# Swapping side chains on a minibinder for a TIM barrel protein

The target was a xylose isomerase-like TIM barrel domain-containing protein from Anaerolineales, possibly just one domain of it.

Target sequence: MTKTNFQFGTVGSPKTTPKNPGGSVGAIVQSAALGLTTLELGWVHSVRVKESTCDKINAASEANGVSLSVHAPYFINLNAKDEEWPKSRKRLMDAAHYGNLAGATDIIFHPGSYFGAPPNDVLPLVIERLNGCVEELRNSSNPVTLRPETMGKSAMLGSSKIHSNFPKTYQVFSMYRYCALACP

Starting minibinder: REPEQVFIVRKPASELRPVADELRAEVQRAVARVNGRRPPPDIDLDFVDDDTVVIRVRRPPPGFRIRFNR

All structures and outcomes here were computed, so each verdict rests on a prediction rather than an assay.

## Round 1: V27Q

Binder V27, on the second helix, rested against target F8. V27Q was probably a far worse binder, and the starting sequence remained the working design. No reliable pose emerged, plausibly because a longer, polar side chain suited the aromatic ring poorly.

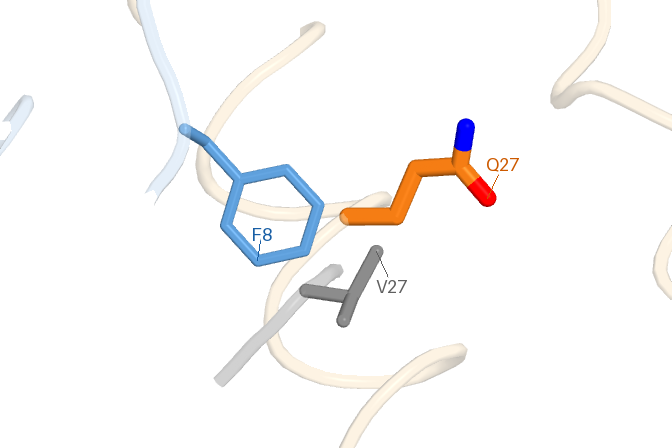
V27Q beside target F8, with the old side chain gray, the new one orange and target residues blue. The close-ups each come from a single predicted structure, whose polar contacts are dashed; the text goes by what most predictions agree on, which may be fewer bonds.

## Round 2: V27M

The same valine on target F8 was swapped for methionine. Predicted recognition was far poorer than in the working design. M27 still reached F8, but binder R33 lost target L36. Hydrophobicity alone was evidently insufficient, and valine's compact shape probably mattered.

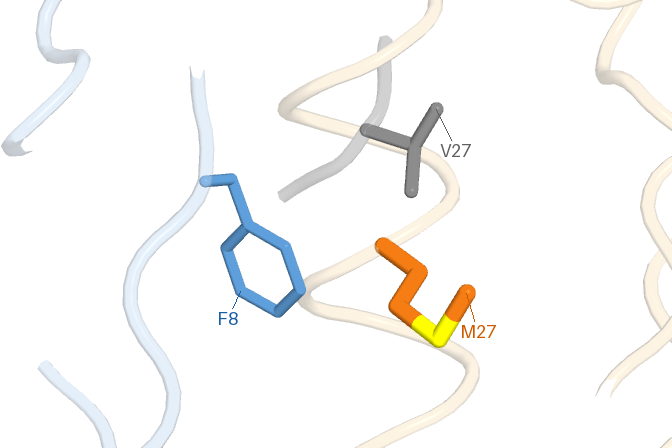
V27M with target F8.

## Round 3: E22H

Binder E22, also on the second helix, touched and hydrogen-bonded to target T2. With E22H, the interface was predicted to bind worse. Histidine found no lasting partner, and the pose moved, bringing binder F7 onto target R177 and binder I55 onto target F6. These apparently did not make up for losing T2.

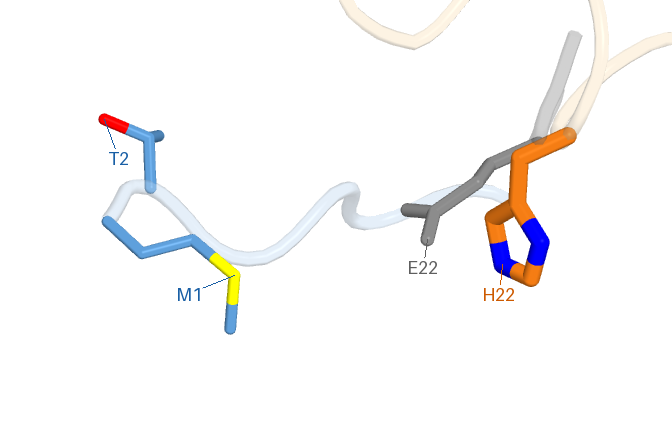
E22H near target M1 and T2.

## Round 4: L23E

The neighboring binder residue, L23, lay against target F6. L23E was probably a far worse binder. The complex could not be modelled with confidence, likely reflecting the cost of pressing a carboxylate against a phenyl ring.

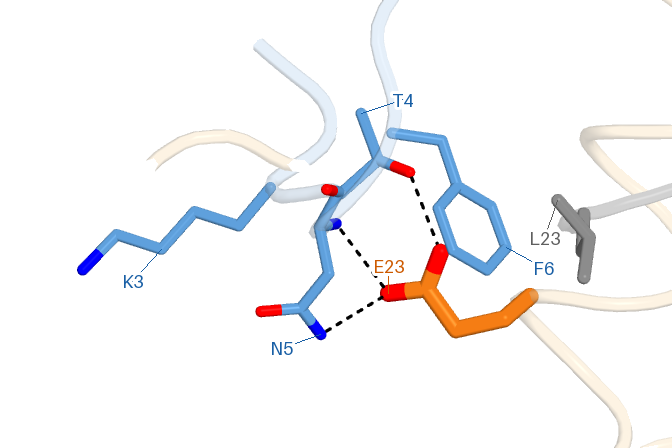
L23E alongside target K3, T4, N5 and F6.

## Round 5: I8Y/L23V

Binder I8, on the first strand, contacted target Y176, while L23 covered target F6. In the I8Y/L23V variant, predicted recognition was poorer. Y8 only grazed target S174 and Y176, V23 met T4 and F6, and in the shifted pose binder R33 lost target L36. Either swap could have been responsible.

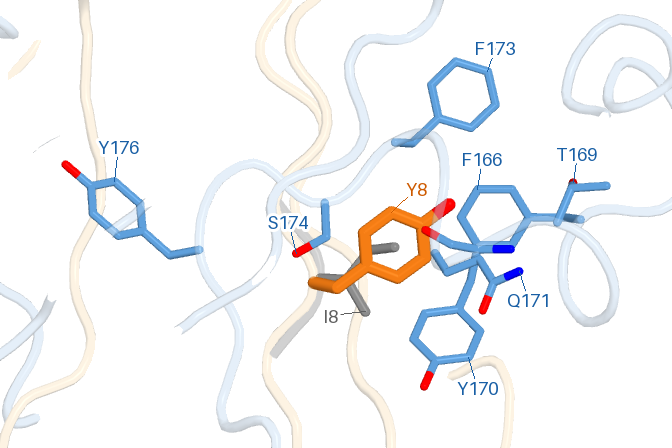
I8Y near target F173, S174 and Y176, with the old binder laid onto the new pose.

## Round 6: R65Q/R67F

Both arginines sat on the binder's fourth strand, which paired with the target's backbone. R65 touched target T10 and V11 and formed a salt bridge with E40. R67 formed one with target D106 and hydrogen-bonded to T38, S67, T105 and the L68 backbone.

The R65Q/R67F interface was predicted to bind worse. The pose shifted, though the backbone bonds to target G9 and Q7 survived. Q65 hydrogen-bonded to target R177, and F67 lay against S69, D106 and I108. Neutral side chains probably served this acidic, hydroxyl-rich surface less well, but the swaps were not separated.

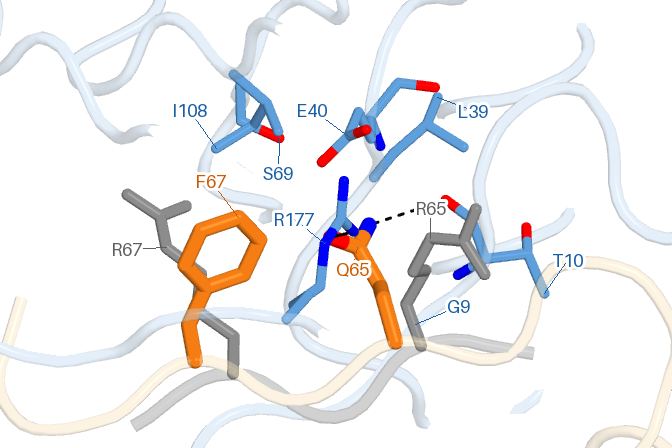
R65Q/R67F among target G9, T10, E40, S69, I108 and R177.

## Round 7: V9G

Binder V9, on the first strand, touched target F6. V9G was probably a neutral change and was not kept. The pose adjusted, and the glycine made a backbone hydrogen bond with target A182, which may have offset the missing side chain.

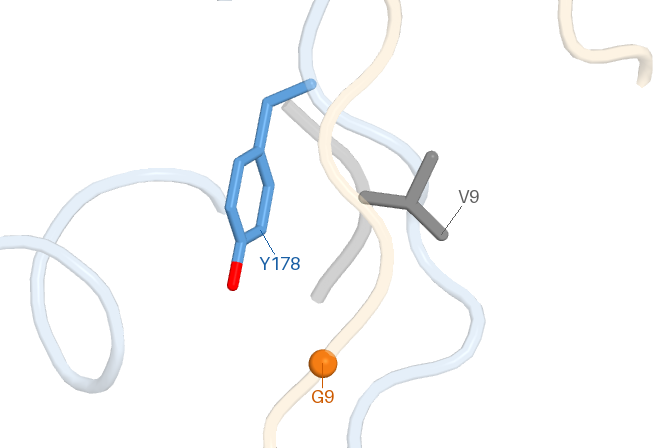
V9G near target Y178, with the old binder laid onto the new pose.

## Round 8: R33H

Binder R33, late in the second helix, lay across target G35 and L36. In the R33H variant, predicted recognition was far poorer. Histidine instead hydrogen-bonded to the backbone of target L34, while binder I8 lost target Y176 and binder R65 lost target T10. Arginine's long aliphatic stem probably covered this loop in a way the shorter ring could not.

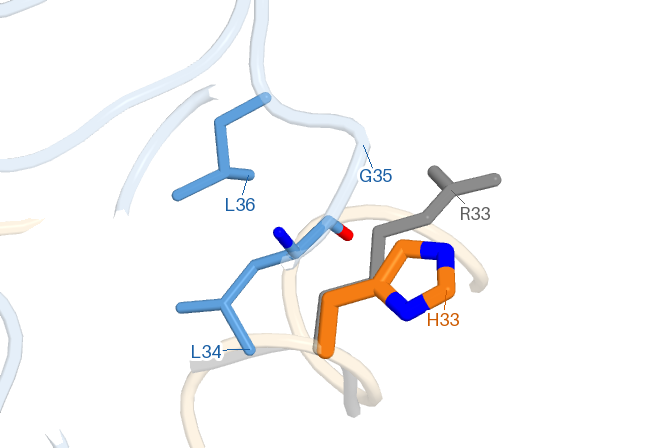
R33H with target L34, G35 and L36.

## Round 9: I8L/A30I

Binder I8 touched target Y176, and helical A30 sat against target F8. The I8L/A30I interface was predicted to bind far worse. L8 moved to target C179 and I30 stayed on F8, but binder R33 and V34 lost contacts around target G35, L36 and T10. Extra bulk at position 30 may have pried the helix away, although I8L could have contributed.

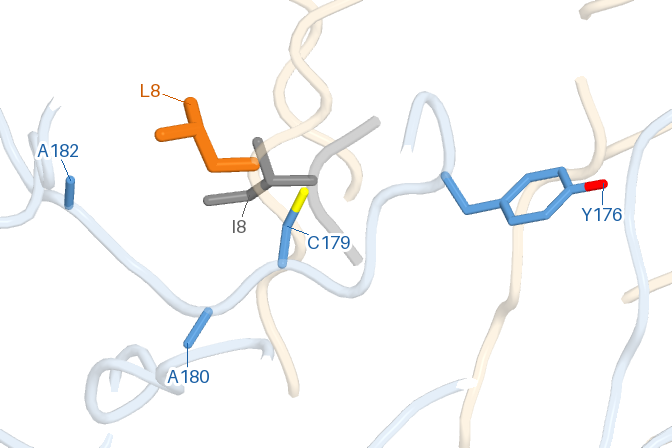
I8L near target Y176, C179, A180 and A182.

## Round 10: G63I

Binder G63, just before the fourth strand, made a backbone hydrogen bond with target V11. G63I was probably neutral and was not retained. Isoleucine preserved the bond and added packing against target T10 and V11, so there seemed to be room here but little to gain.

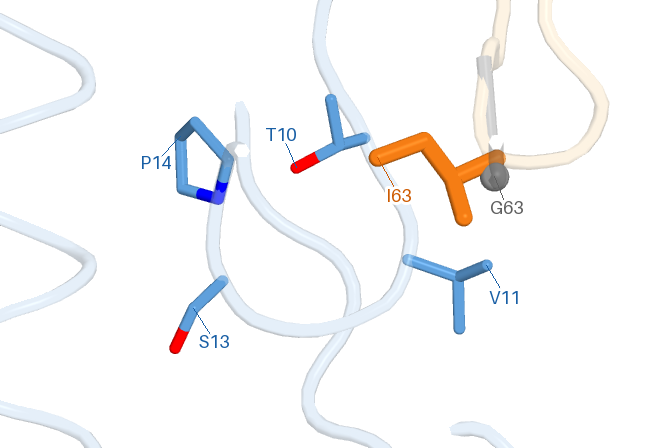
G63I beside target T10, V11, S13 and P14.

## Round 11: V34I

Binder V34, on the second helix, nestled against target T10 and L36. In the V34I variant, predicted recognition improved, and it became the working design.

Isoleucine kept the same partners, and its extra carbon probably filled the space between them better. Binder V19 gained target T4, binder R65 gained a salt bridge to target E149, and binder I8 loosened from target Y176. Both gains had also appeared in poorer variants, so they were unlikely to be the whole explanation.

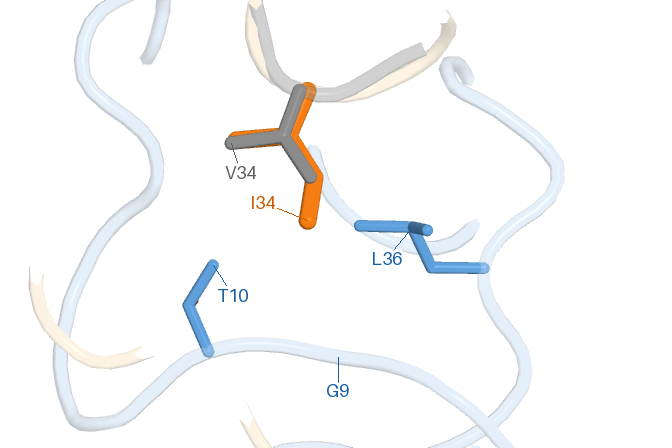
V34I with target G9, T10 and L36.

## Round 12: F64I/I66T

On the fourth strand, binder F64 contacted target F8, and I66 contacted both F6 and F8. The F64I/I66T interface was predicted to bind far worse. No dependable pose was found. Shrinking one side chain and making the other polar presumably stripped hydrophobic cover from the target's rings, though their separate effects remained unknown.

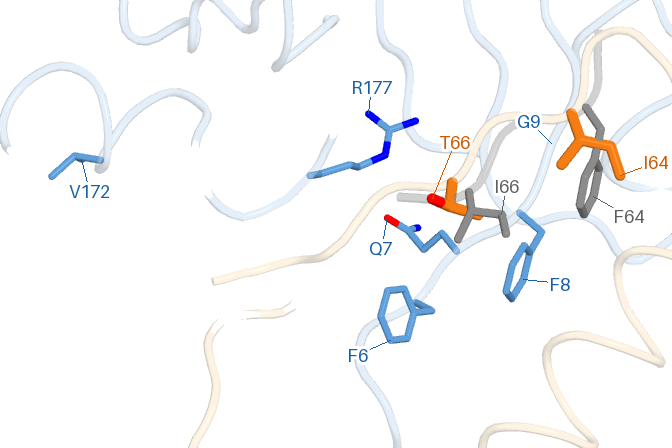
F64I/I66T opposite target F6, Q7, F8 and G9.

## Round 13: K11V/A30S

Binder K11, in a loop, had no stable target partner, while A30 touched target F8. K11V/A30S was probably a neutral change and was set aside. V11 likewise stayed unengaged, and S30 remained on F8. Together with round 9, this suggested that small size mattered more than strict hydrophobicity at position 30.

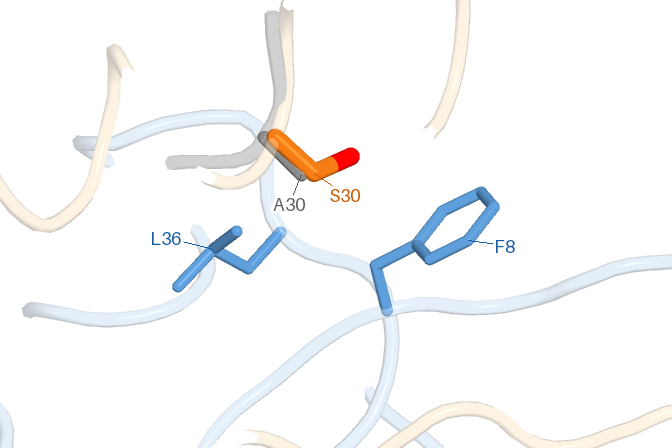
A30S beside target F8 and L36.

## Round 14: K11R/F68D

Binder K11 still lacked a partner, and F68, at the end of the fourth strand, lay against target N5 and F6. In the K11R/F68D variant, predicted recognition improved, and both swaps joined V34I in the working design.

The pose shifted, and R11 hydrogen-bonded to the backbone of target T4 and N5 while leaning on F6. D68 still touched F6. The guanidinium group was well suited to backbone carbonyls, and the smaller residue at 68 may have given it room, but neither swap was tested alone.

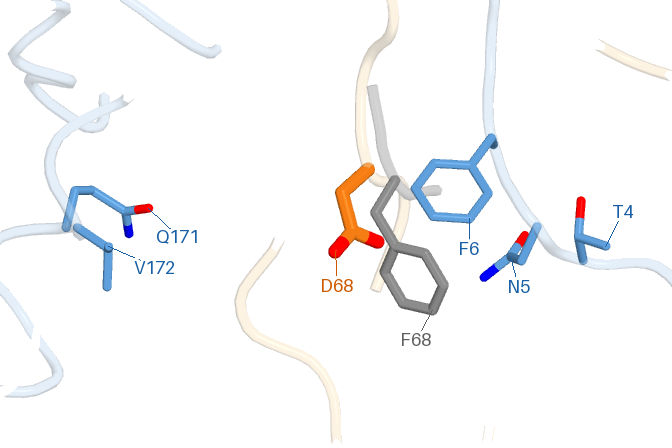
F68D near target T4, N5 and F6.

## Round 15: Q5A/V27E

Binder Q5, on the first strand, had no persistent target contact, while V27 rested on target F8. The Q5A/V27E interface was predicted to bind far worse. A5 brushed target A180, E27 remained against F8, and in the altered pose binder R11 lost its bond to target N5. Given rounds 1 and 2, the longer, charged residue at 27 was the likelier cause.

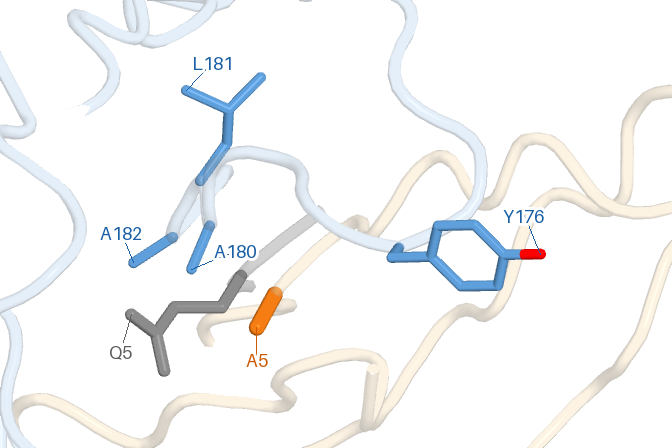
Q5A near target Y176, A180, L181 and A182.

## Round 16: I8T

By now, binder I8 only skimmed target F173 through Y176. I8T was probably neutral and was not adopted. Threonine just grazed Y176, and a change of pose brought binder E26 to target T2 and the K3 backbone. The isoleucine had apparently contributed little.

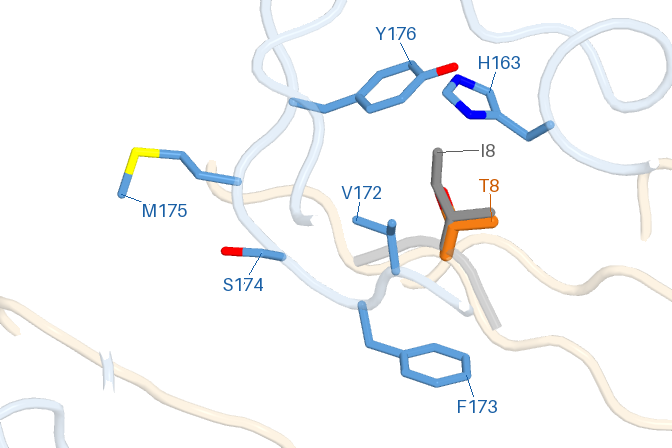
I8T near target F173, S174, M175 and Y176.

## Round 17: I8T/R29A

The swap at the lightly engaged I8 was combined with one at binder R29, a helix residue with no regular target partner. Predicted recognition by I8T/R29A was about equal to that of the working design, which stayed unchanged. T8 brushed target Y176 and Y178, A29 made no lasting contact, and the pose again shifted binder E26 toward target T2 and K3. Both positions appeared peripheral.

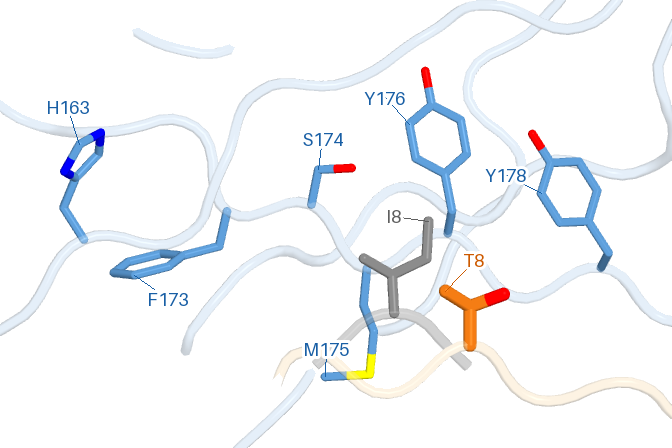
I8T near target F173, Y176 and Y178.

## What the predictions favored

The best design overall was K11R/V34I/F68D, from round 14. Its interface was modelled confidently, and it was predicted to bind far better than the start.

Final sequence: REPEQVFIVRRPASELRPVADELRAEVQRAVARINGRRPPPDIDLDFVDDDTVVIRVRRPPPGFRIRDNR

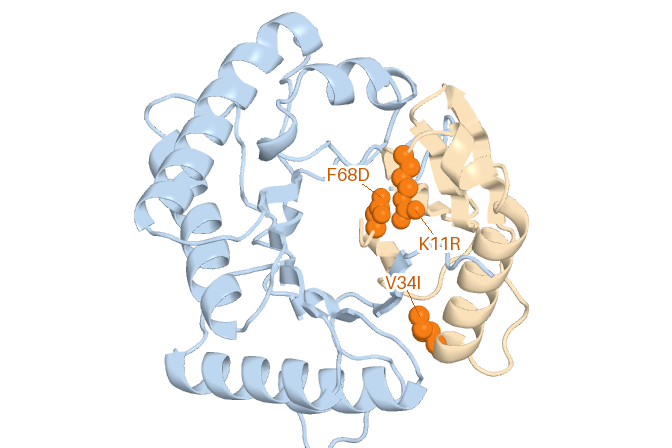
The final complex, with the target pale blue, the binder pale orange and the side chains that differ from the start as orange spheres.

The predictions favored a binder that paired its backbone with target N5, Q7, G9 and V11 and enclosed the intervening F6 and F8 rings in closely fitted hydrophobic side chains. On the binder, that meant leucine at 23, compact valine at 27, a small residue at 30, and F64 and I66 on the pairing strand. Isoleucine at 34 suited target T10 and L36 better than valine.

Around that core, the favored binder had arginines at 65 and 67 facing target E40, E149 and D106, arginine at 33 over target G35, and glutamate rather than histidine at 22. Arginine at 11, reaching the target's T4 and N5 backbone, was favored in combination with aspartate at 68. Binder positions 8, 9, 29 and 63 tolerated some change without predicted gain. The swaps to avoid were charge at 23, longer or polar side chains at 27, histidine at 33 and, on the evidence of paired swaps, bulk at 30, thinner hydrophobic cover at 64 and 66, or removal of both strand arginines.